# A nanobody on the strand face of a plasmid stabilization protein

The most distinctive feature of this site is a phenylalanine on one of the target's strands. It sits near a loop tyrosine and offers a broad aromatic surface, with polar strand residues to one side and an acidic helix close by. The target is a plasmid stabilization protein from Flavobacteriales, and the binder is a nanobody of 120 residues. Everything below, structures and outcomes alike, is computed, not measured: changes in binding reflect how favorably a structure prediction model rated each variant's interface.

Target sequence: MQVLISAEAQSEFRHAVKFYEKRQKGLGKKFSNAVKSKSNFLQSNPEAAEIKYLQIRVTTVKGFPFTIHYTHSDKKILVVAIFHNSRHPDQLIR

Starting nanobody: QVQLQESGGGLVQAGGSLRLSCAASGRTSGTFPIAWFRQTPGKEREFVAAIFWSEGIPLYADSVKGRLTISRGNAKNTVSLQMNVLKPDDTAVYYCAAGARRGGRIYVYWGQGTQVTVSS

In silico complex, binder last:
Amino acid sequence: MQVLISAEAQSEFRHAVKFYEKRQKGLGKKFSNAVKSKSNFLQSNPEAAEIKYLQIRVTTVKGFPFTIHYTHSDKKILVVAIFHNSRHPDQLIR
Amino acid sequence: QVQLQESGGGLVQAGGSLRLSCAASGRTSGTFPIAWFRQTPGKEREFVAAIFWSEGIPLYADSVKGRLTISRGNAKNTVSLQMNVLKPDDTAVYYCAAGARRGGRIYVYWGQGTQVTVSS
């Protein structure tokens, strides 16, 4: 299954990697690996997360206060956000 | 803020067609889907179709697949919903919705709705 990442999500990802690496050497790589691990899981389990809004599914990045927002269509996964959530995912959507 | 305006609703005979339009204005930067939902009295809003802008990827509810087509409209920040082979069960208020990123949250904006009535 193909994973596509929006320009906005790519930008969010790059910013987060830089932020964590600046805070602690190697932490950016740890974040990147956590995102990659979840992305690999979603390739095999595209419907594992529940739909939260506008047919977008939301899942967590293990160990970091980030969520991956994605949709699934026609054997593709589209990641639309890699998003720093202020609180619990249930409070993320207004 | 994002403002959404639906148009194109009305009365049509079963088997007929309608084309709905949704225009987004205001702070449209950062919006990623524009979606259509519908609601009949006494029920929750039901997903109909969505389109993701930069990728052009559409999604459809199973109940409308093959009869409805969502596409980017001709005007900037517009979305069309072409509705064919309409059935009385398609009678509802149709709402346009959009998601947007703001201040660590995702906001969902809704239009006021447009009535679609399909007579037998």
């Amino acid at each position: 299954m193909q994973v596509l990442i929006s320009a906005e999500a790519q930008s969010e990802f790059r910013h987060a990697v830089k932020f964590y690496e600046k805070r602690q050497k190697g932490l950016g790589k740890k974040f990147s690996n956590a995102v990659k691990s979840k992305s690999n899981f979603l390739q095999s389990n595209p419907e594992a997360a529940e739909i939260k809004y506008l047919q977008i599914r939301v899942t967590t990045v293990k160990g970091f206060p980030f969520t991956i927002h994605y949709t699934h269509s026609d054997k593709k996964i589209l990641v639309v956000a890699i998003f720093h959530n202020s609180r619990h995912p249930d409070q993320l959507i207004r | 803020q994002v403002q959404l305006q639906e148009s194109g609703g009305g009365l049509v005979q079963a088997g007929g067609s309608l084309r709905l339009s949704c225009a987004a204005s205001g702070r449209t930067s950062g919006t990623f889907p524009i979606a259509w939902f519908r609601q009949t009295p006494g029920k929750e809003r039901e997903f109909v179709a969505a389109i993701f802008w930069s990728e052009g990827i559409p999604l459809y509810a199973d109940s409308v697949k093959g009869r409805l087509t969502i596409s980017r409209g001709n005007a900037k920040n517009t979305v069309s919903l072409q509705m064919n082979v309409l059935k009385p069960d398609d009678t509802a208020v149709y709402y346009c919705a959009a998601g947007a990123r703001r201040g660590g949250r995702i906001y969902v904006y809704w239009g006021q709705g447009t009535q679609v009535t399909v007579s037998s």

Binder residues are counted straight along the chain, not by an antibody numbering scheme. The phenylalanine is target F83, and the tyrosine is target Y53. In the starting model, binder I106 and R101, both in CDR3, reached F83. I106 also touched Y53 and I93 and paired backbone to backbone with target L92 and R94. Binder V108 packed against Y53 and L54. In CDR2, binder F52 covered I56, T71, L78 and V80, while L59 rested on S73.

## CDR3 at F83 and CDR2 at S73

The first variant carried I106F. For the binder in complex with the target, it is predicted to be an affinity-reducing change, so the parent stayed as it was. I106 had combined side-chain packing with backbone pairing. F106 still met target Y53 and F83, but contact with I93 and the backbone bonds to L92 and R94 were gone. A likely reason is size: the larger ring kept the aromatic contacts at the expense of the strand pairing.

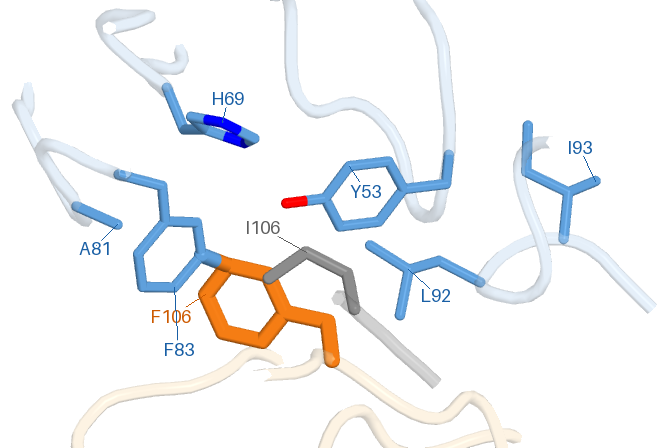
Binder I106F beside target Y53, F83, L92 and I93, with the old side chain in gray, the new one in orange and the target's residues in blue. Throughout, dashed lines are the polar contacts of just the one model drawn; the text goes by what most predictions agree on, which may be fewer bonds.

Next came R105W, at a CDR3 position where the parent's arginine lay against target R94, like charge beside like charge. Scored the R105W variant; predicted verdict strongly detrimental, and the parent was kept. The model could not place the complex reliably, so the contacts do not explain the loss. The bulk of tryptophan may be hard to fit here.

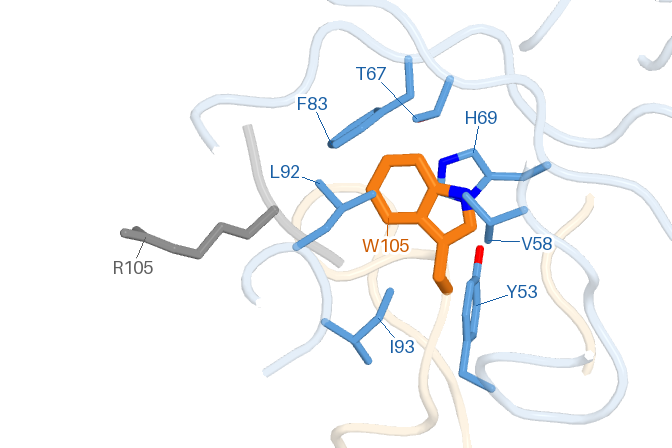
Binder R105W, laid onto the earlier design's pose, near target Y53, F83, L92 and I93.

The L59E mutation moved to the edge of CDR2, where leucine packed on target S73. Honestly, the mutant looks like a large step backward in predicted binding, and the parent did not change. Again the model gave no dependable pose. A fair inference is that a charged side chain is a poor replacement for a nonpolar one at this contact.

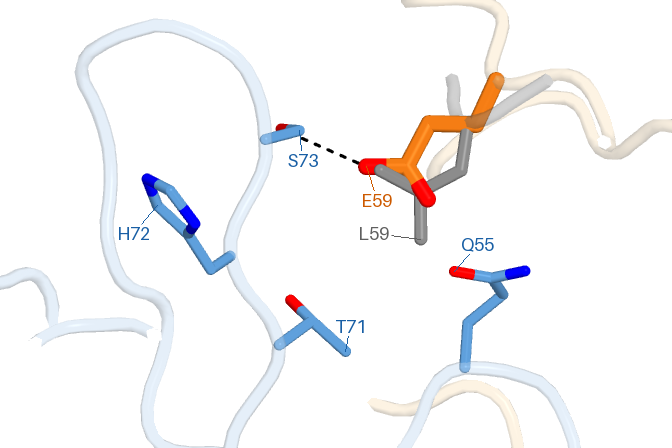
Binder L59E near target Q55, T71, H72 and S73.

L59Y, R101F and Y107P were then made together. For the binder in complex with the target, this variant is expected to be an affinity-reducing change, and the parent held. Y59 did gain contacts, touching target Q55, H72 and S73, with its side chain bonding to the backbone of H72. Meanwhile F101 left F83 for R87, P107 moved from R94 to D90, and the whole pose shifted. Backbone pairing moved too, with new bonds to H88 and D90 and the loss of I106's bond to L92. The three mutations cannot be separated, so the tyrosine's extra contacts say little by themselves.

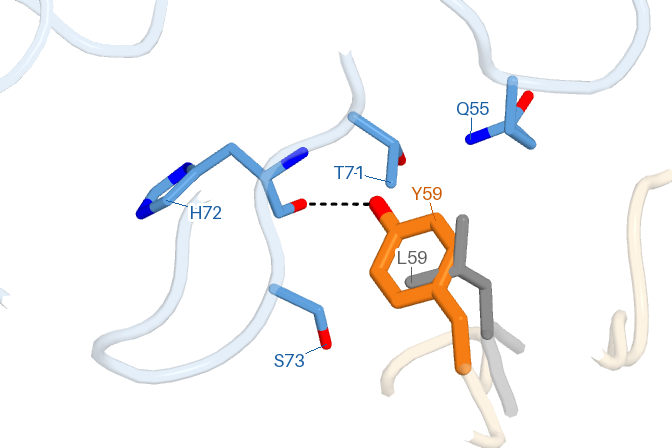
Binder L59Y near target Q55, T71, H72 and S73.

Another triple variant joined E55G, R101F and I106P. Scored as a set; predicted verdict strongly detrimental, with the parent retained. E55 had packed on target L78, and glycine left no lasting contact there. F101 touched both Y53 and F83, yet P106 kept only Y53, and the backbone bonds from positions 106 and 108 disappeared as the pose shifted. Proline restricts the backbone, which may have hurt the pairing, though the blame cannot be assigned to one mutation.

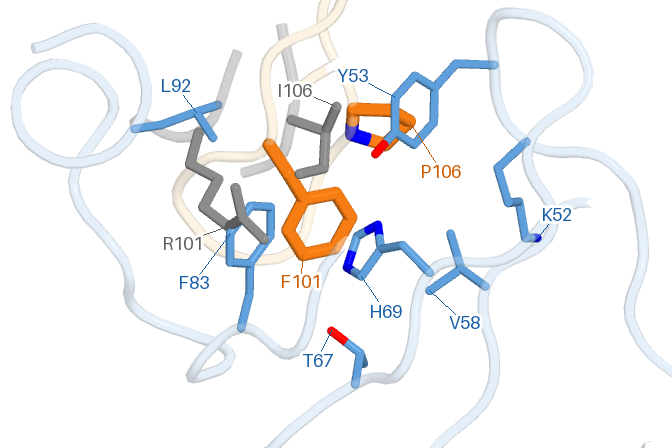
Binder I106P and R101F near target Y53, F83 and L92, with the old binder laid onto the new pose.

L59T, R101H and R105T followed as one variant. Honestly, this mutant looks like a step backward in the model, and the parent remained in place. T59 still packed on target S73 and H101 still packed on F83, so two of the three contacts survived. T105 exchanged R94 for P89, the pose shifted, and the backbone bonds from I106 and V108 to L92 and R94 were lost. That lost pairing is the clearest change, but which mutation caused it is unknown.

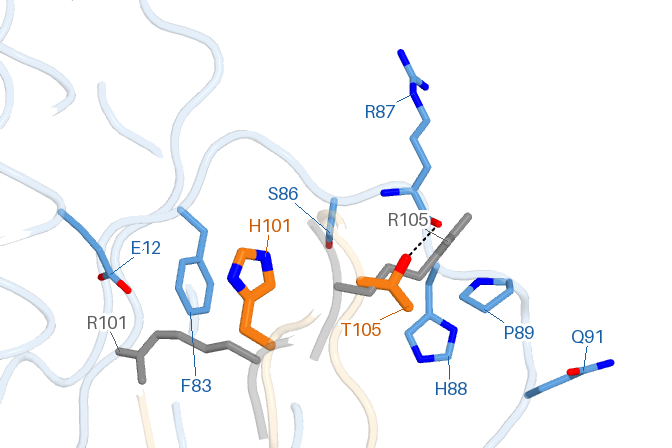
Binder R105T and R101H near target E12, F83, R87 and P89.

## The far end of CDR3, near R94

R105S tested position 105 alone. For the binder in complex with the target, it is predicted to be an affinity-neutral change, and the parent was not replaced. Serine gave up the packing on target R94 and sat only loosely near F83, R87, Q91, L92 and R94. It also removed one positive charge from beside another. The relief of that repulsion may have offset the lost contact.

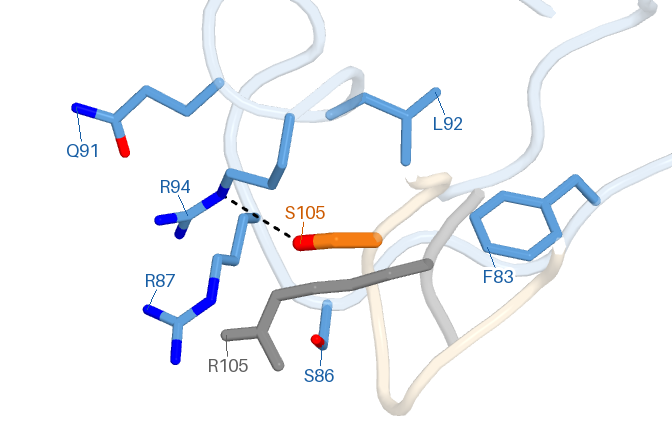
Binder R105S near target F83, R87, Q91, L92 and R94.

V108F enlarged the side chain lying between target Y53 and L54. Scored the V108F variant; predicted verdict detrimental, leaving the parent unchanged. F108 kept both contacts and added P89, D90 and Q91. Elsewhere, binder F32 reached V80, R101 reached E8, and the backbone of P58 bonded to S73. Against this, V108's backbone bond to R94, I106's bond to L92 and R105's packing on R94 were lost. More contact did not mean a better prediction, perhaps because the larger ring disturbed the neighboring strand pairing.

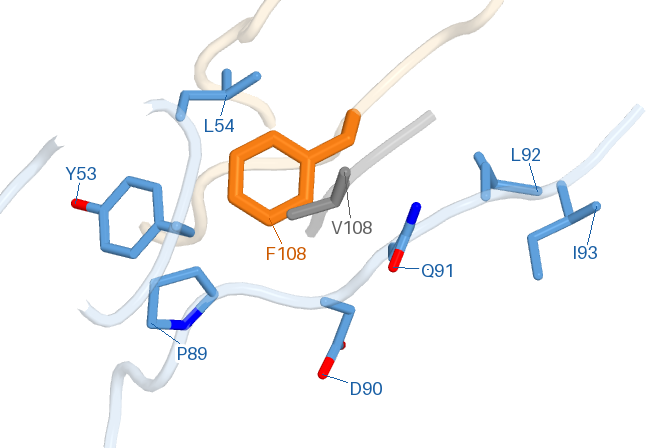
Binder V108F near target Y53, L54, P89, D90 and Q91.

## Position 52 over the strands

F52H changed the CDR2 residue that spread across target I56, T71, L78 and V80. Honestly, the mutant looks like an improvement in predicted binding, and it became the new parent. H52 touched less of the nonpolar surface, keeping T71 and L78, but its side chain formed a hydrogen bond to T71. The probable gain is one of polarity: histidine can pack as a ring and also satisfy the threonine.

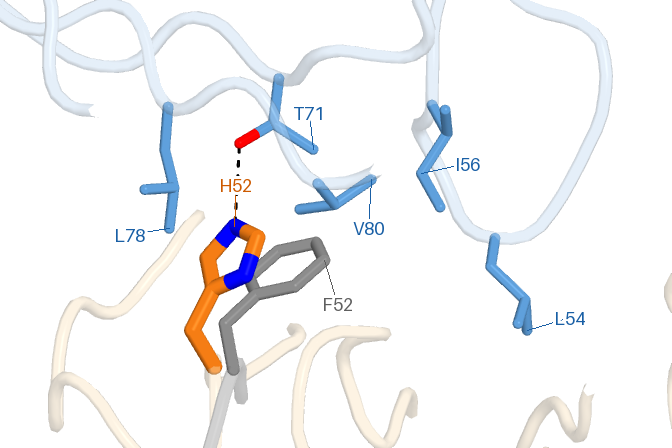
Binder F52H near target I56, T71, L78 and V80.

## CDR3 between Y53 and the acidic helix

With H52 in the parent, V108E returned to the contact with target Y53 and L54. For the binder in complex with the target, it is predicted to be a strongly affinity-reducing change, so H52 went forward without it. No reliable pose emerged. Valine is small and nonpolar, and a negative charge is probably unwelcome beside the leucine and the tyrosine ring.

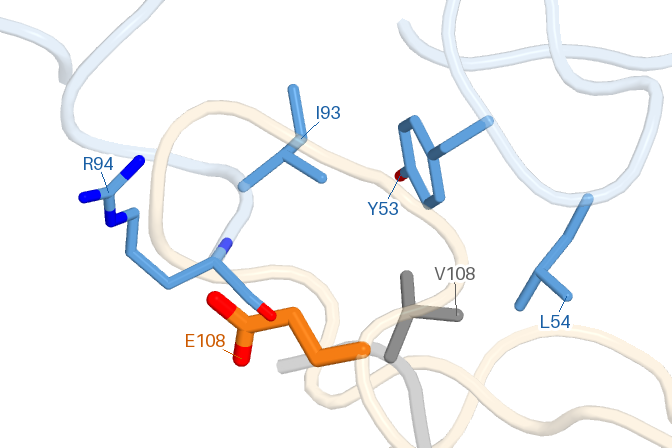
Binder V108E, laid onto the earlier design's pose, near target Y53, L54, I93 and R94.

A98E, R101H and I106E were introduced together. In this parent, R101 was modelled in salt bridges with target E8 and E12, packed on E8 and F83, and bonded through its side chain to the backbone of V80. A98 lay only loosely by L54, and I106 packed on Y53 while pairing with L92 and R94. Scored as a triple; predicted verdict strongly detrimental, and the parent stood. No trustworthy pose was found. Two new negative charges and the loss of arginine's full positive charge near an acidic helix are plausible causes, but they cannot be untangled.

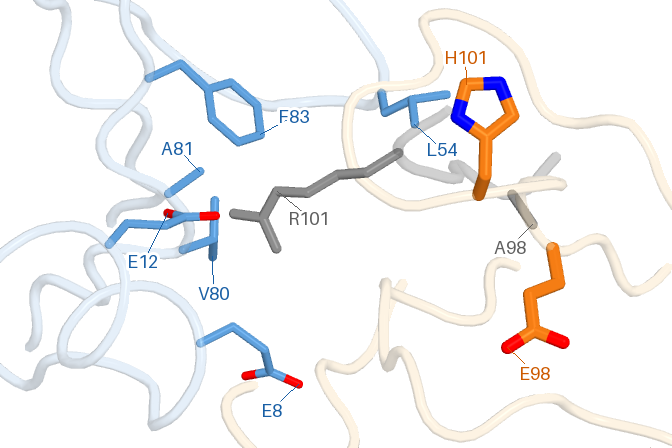
Binder R101H and A98E near target E8, E12, L54 and F83.

I106F was then tried again, this time beside H52. Honestly, the mutant looks like a large step backward in the computed ranking, and the parent was kept. F106 packed on target Y53, F83 and P89, one more residue than isoleucine had touched. As before, the backbone bonds to L92 and R94 vanished, and binder Y107 also let go of R94. The same inference holds: the larger ring finds aromatic partners but seems to cost the pairing around it.

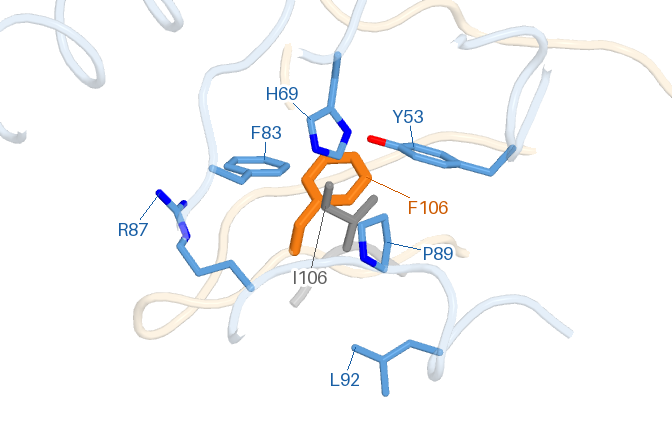
Binder I106F near target Y53, F83, P89 and L92.

## CDR2 at T71 and L78

H52P replaced the parent's histidine. For the binder in complex with the target, it is expected to be a strongly affinity-reducing change, and H52 stayed. P52 still packed on target L78, but both the packing on T71 and the hydrogen bond to it were gone. E55 also lost L78, while I57 picked up K76. Proline has no polar side chain to answer the threonine, which probably explains part of the drop.

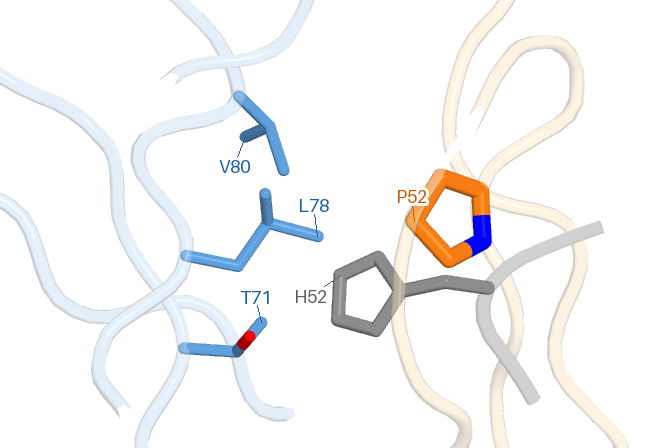
Binder H52P near target T71, L78 and V80.

## CDR1, CDR2 and CDR3 together

F32W, R101N and I106N came as one variant spanning CDR1 and CDR3. Scored as a set; predicted verdict strongly detrimental, with no change of parent. W32 packed on target Y53 and I56, where F32 had covered I56 and V80. N101 lost the salt bridges to E8 and E12 and hovered near P89 and D90, while N106 gave up Y53 and its backbone pairing for a loose position by L54. The pose shifted, and new contacts from E55 to S6, I57 to L78 and R102 to E8 did not compensate. Losing both a charge partner and a nonpolar anchor fits the result, without showing which mattered more.

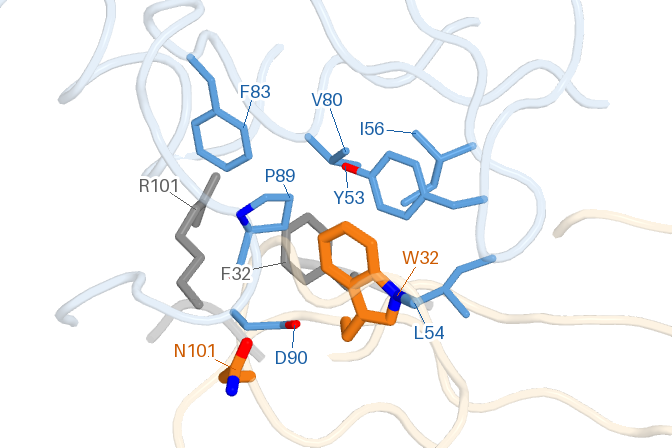
Binder F32W and R101N near target Y53, I56, V80, F83 and D90.

E55L, R101Y and Y107I were combined next. Honestly, this mutant looks like a step backward in predicted binding, and the parent was retained. L55 moved from target L78 to S6. Y101 kept F83 and bonded through its side chain to the backbone of H84, but its salt bridges to E8 and E12 were gone. I107 lost the packing on R94 that Y107 had supplied. The missing charge pairing is a reasonable suspect, though not an isolated one.

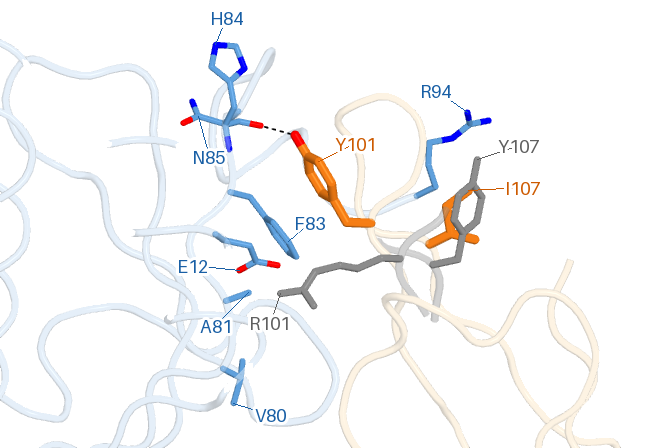
Binder R101Y and Y107I near target E12, F83, H84 and R94.

P33V, P58T and G104N touched all three loops at once. For the binder in complex with the target, the combination is predicted to be an affinity-enhancing change, and all three mutations joined H52 in the new parent. V33 sat more loosely by target L54 and I56 than P33 had, and T58 kept the backbone bond to S73. N104 added a side-chain bond to the backbone of H84, where glycine had no side chain to offer. H52 gained I56 but lost its hydrogen bond to T71, and S54 now packed on S6 and L78. The asparagine's new bond is the most visible gain, but the credit belongs to the set.

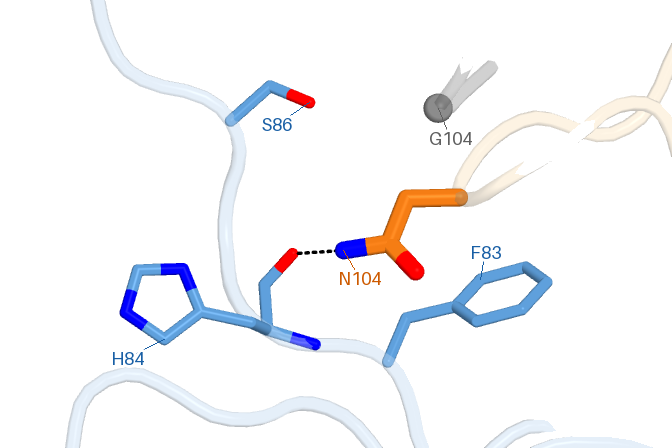
Binder G104N near target F83, H84 and S86.

## CDR2 beside E8 and the CDR3 tip

S54K, I106V and Y107D were added to that parent. Scored together; predicted verdict beneficial, and all three were carried forward. K54 gave up serine's packing on target S6 and L78 for a salt bridge with E8. V106 still packed on Y53 and F83, and position 107 had no lasting target contact before or after. E55 regained L78 but came close to E8, negative beside negative. Opposite charges at K54 and E8 offer a sensible reason for the gain, although the mutations were not tested apart.

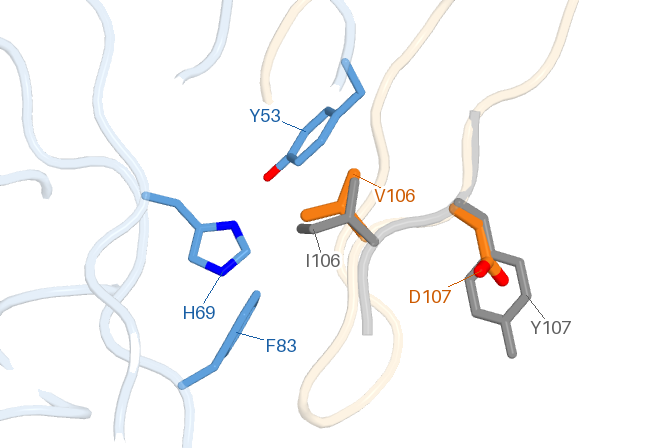
Binder I106V and Y107D near target Y53, H69 and F83.

E55D, N104D and R105K made up the following variant. Honestly, it looks like a large step backward in the model, and the parent was left alone. D55 moved to target S6, D104 only hovered near F83, H84 and S86, and K105 found no steady partner. As the pose shifted, K54 lost its salt bridge with E8, T58 its bond to S73, and R101 its packing on E8. New contacts from F32 to Y53 and W110 to L54 did not make up for this. The lost charge pairing may matter, but no single mutation can be blamed.

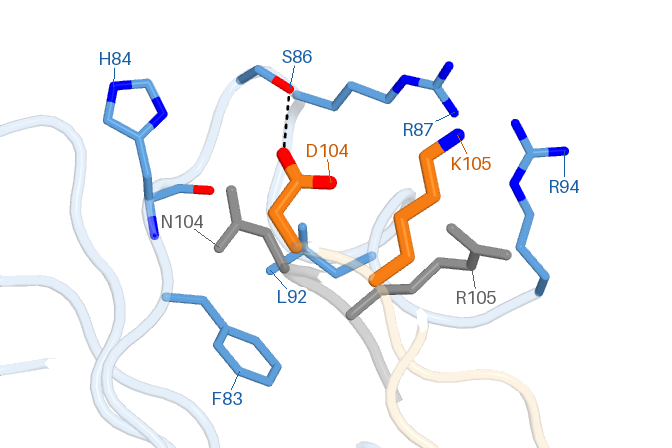
Binder N104D and R105K near target F83, H84, S86 and R87.

E55Y, R101Y and R105M were also made together. For the binder in complex with the target, this variant is predicted to be an affinity-neutral change, so the parent was kept. Y55 packed on target S6 and L78, bonded through its side chain to the backbone of A7, and removed the negative charge near E8. Y101 kept E8 and the bond to the backbone of V80 and added F83, but it gave up the salt bridge to E12. M105 packed on R87. Gains and losses may simply have balanced.

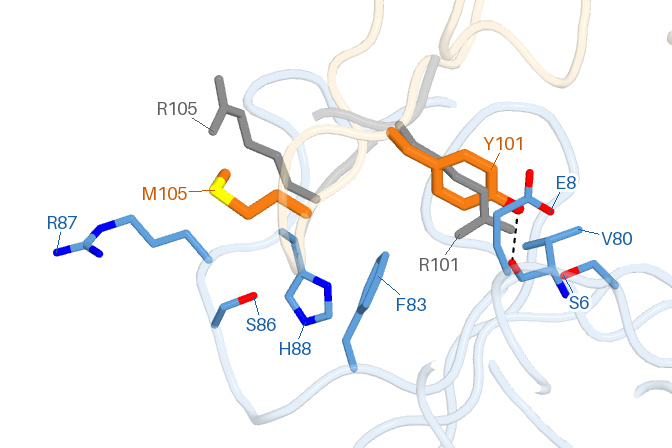
Binder R101Y and R105M near target E8, V80, F83 and R87.

## The resulting design

The overall best was the parent carrying P33V, F52H, S54K, P58T, G104N, I106V and Y107D. It is predicted to bind far better than the starting nanobody, with a confidently modelled interface.

Final design: QVQLQESGGGLVQAGGSLRLSCAASGRTSGTFVIAWFRQTPGKEREFVAAIHWKEGITLYADSVKGRLTISRGNAKNTVSLQMNVLKPDDTAVYYCAAGARRGNRVDVYWGQGTQVTVSS

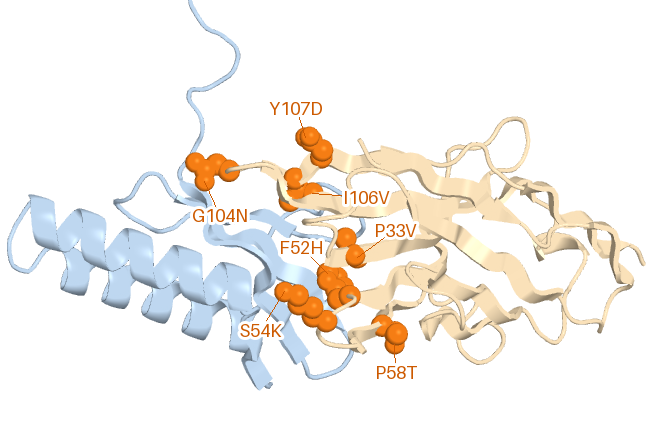
The whole final complex, with the target in pale blue, the binder in pale orange and the side chains that differ from the start as orange spheres.

## What this target wants from a binder

The predictions favor a compact nonpolar center. At binder 106, a branched aliphatic side chain suits target Y53 and F83: phenylalanine lost ground both times it was tried alone, and valine appeared in a winning set. At 108, valine against Y53 and L54 was better than either phenylalanine or glutamate.

Position 52 should pack and be polar, since histidine beat both phenylalanine and proline over T71 and L78. Leucine at 59 is worth keeping: glutamate failed alone, while tyrosine and threonine appeared only in losing sets.

Near the acidic helix, positive charge looks useful. R101 can pair with E12, and K54 with E8, but neither was isolated, and a set containing R101Y came out even. Asparagine at 104 is promising on the same terms. The best choice at 55 remains open.

Position 105 does not need its arginine, since serine did equally well, but tryptophan should be avoided. Above all, the predictions disfavor negative charge at 59 or 108, extra bulk at 106 or 108, and proline at 52. New contacts are a poor guide by themselves if the rest of the interface has to shift to make them.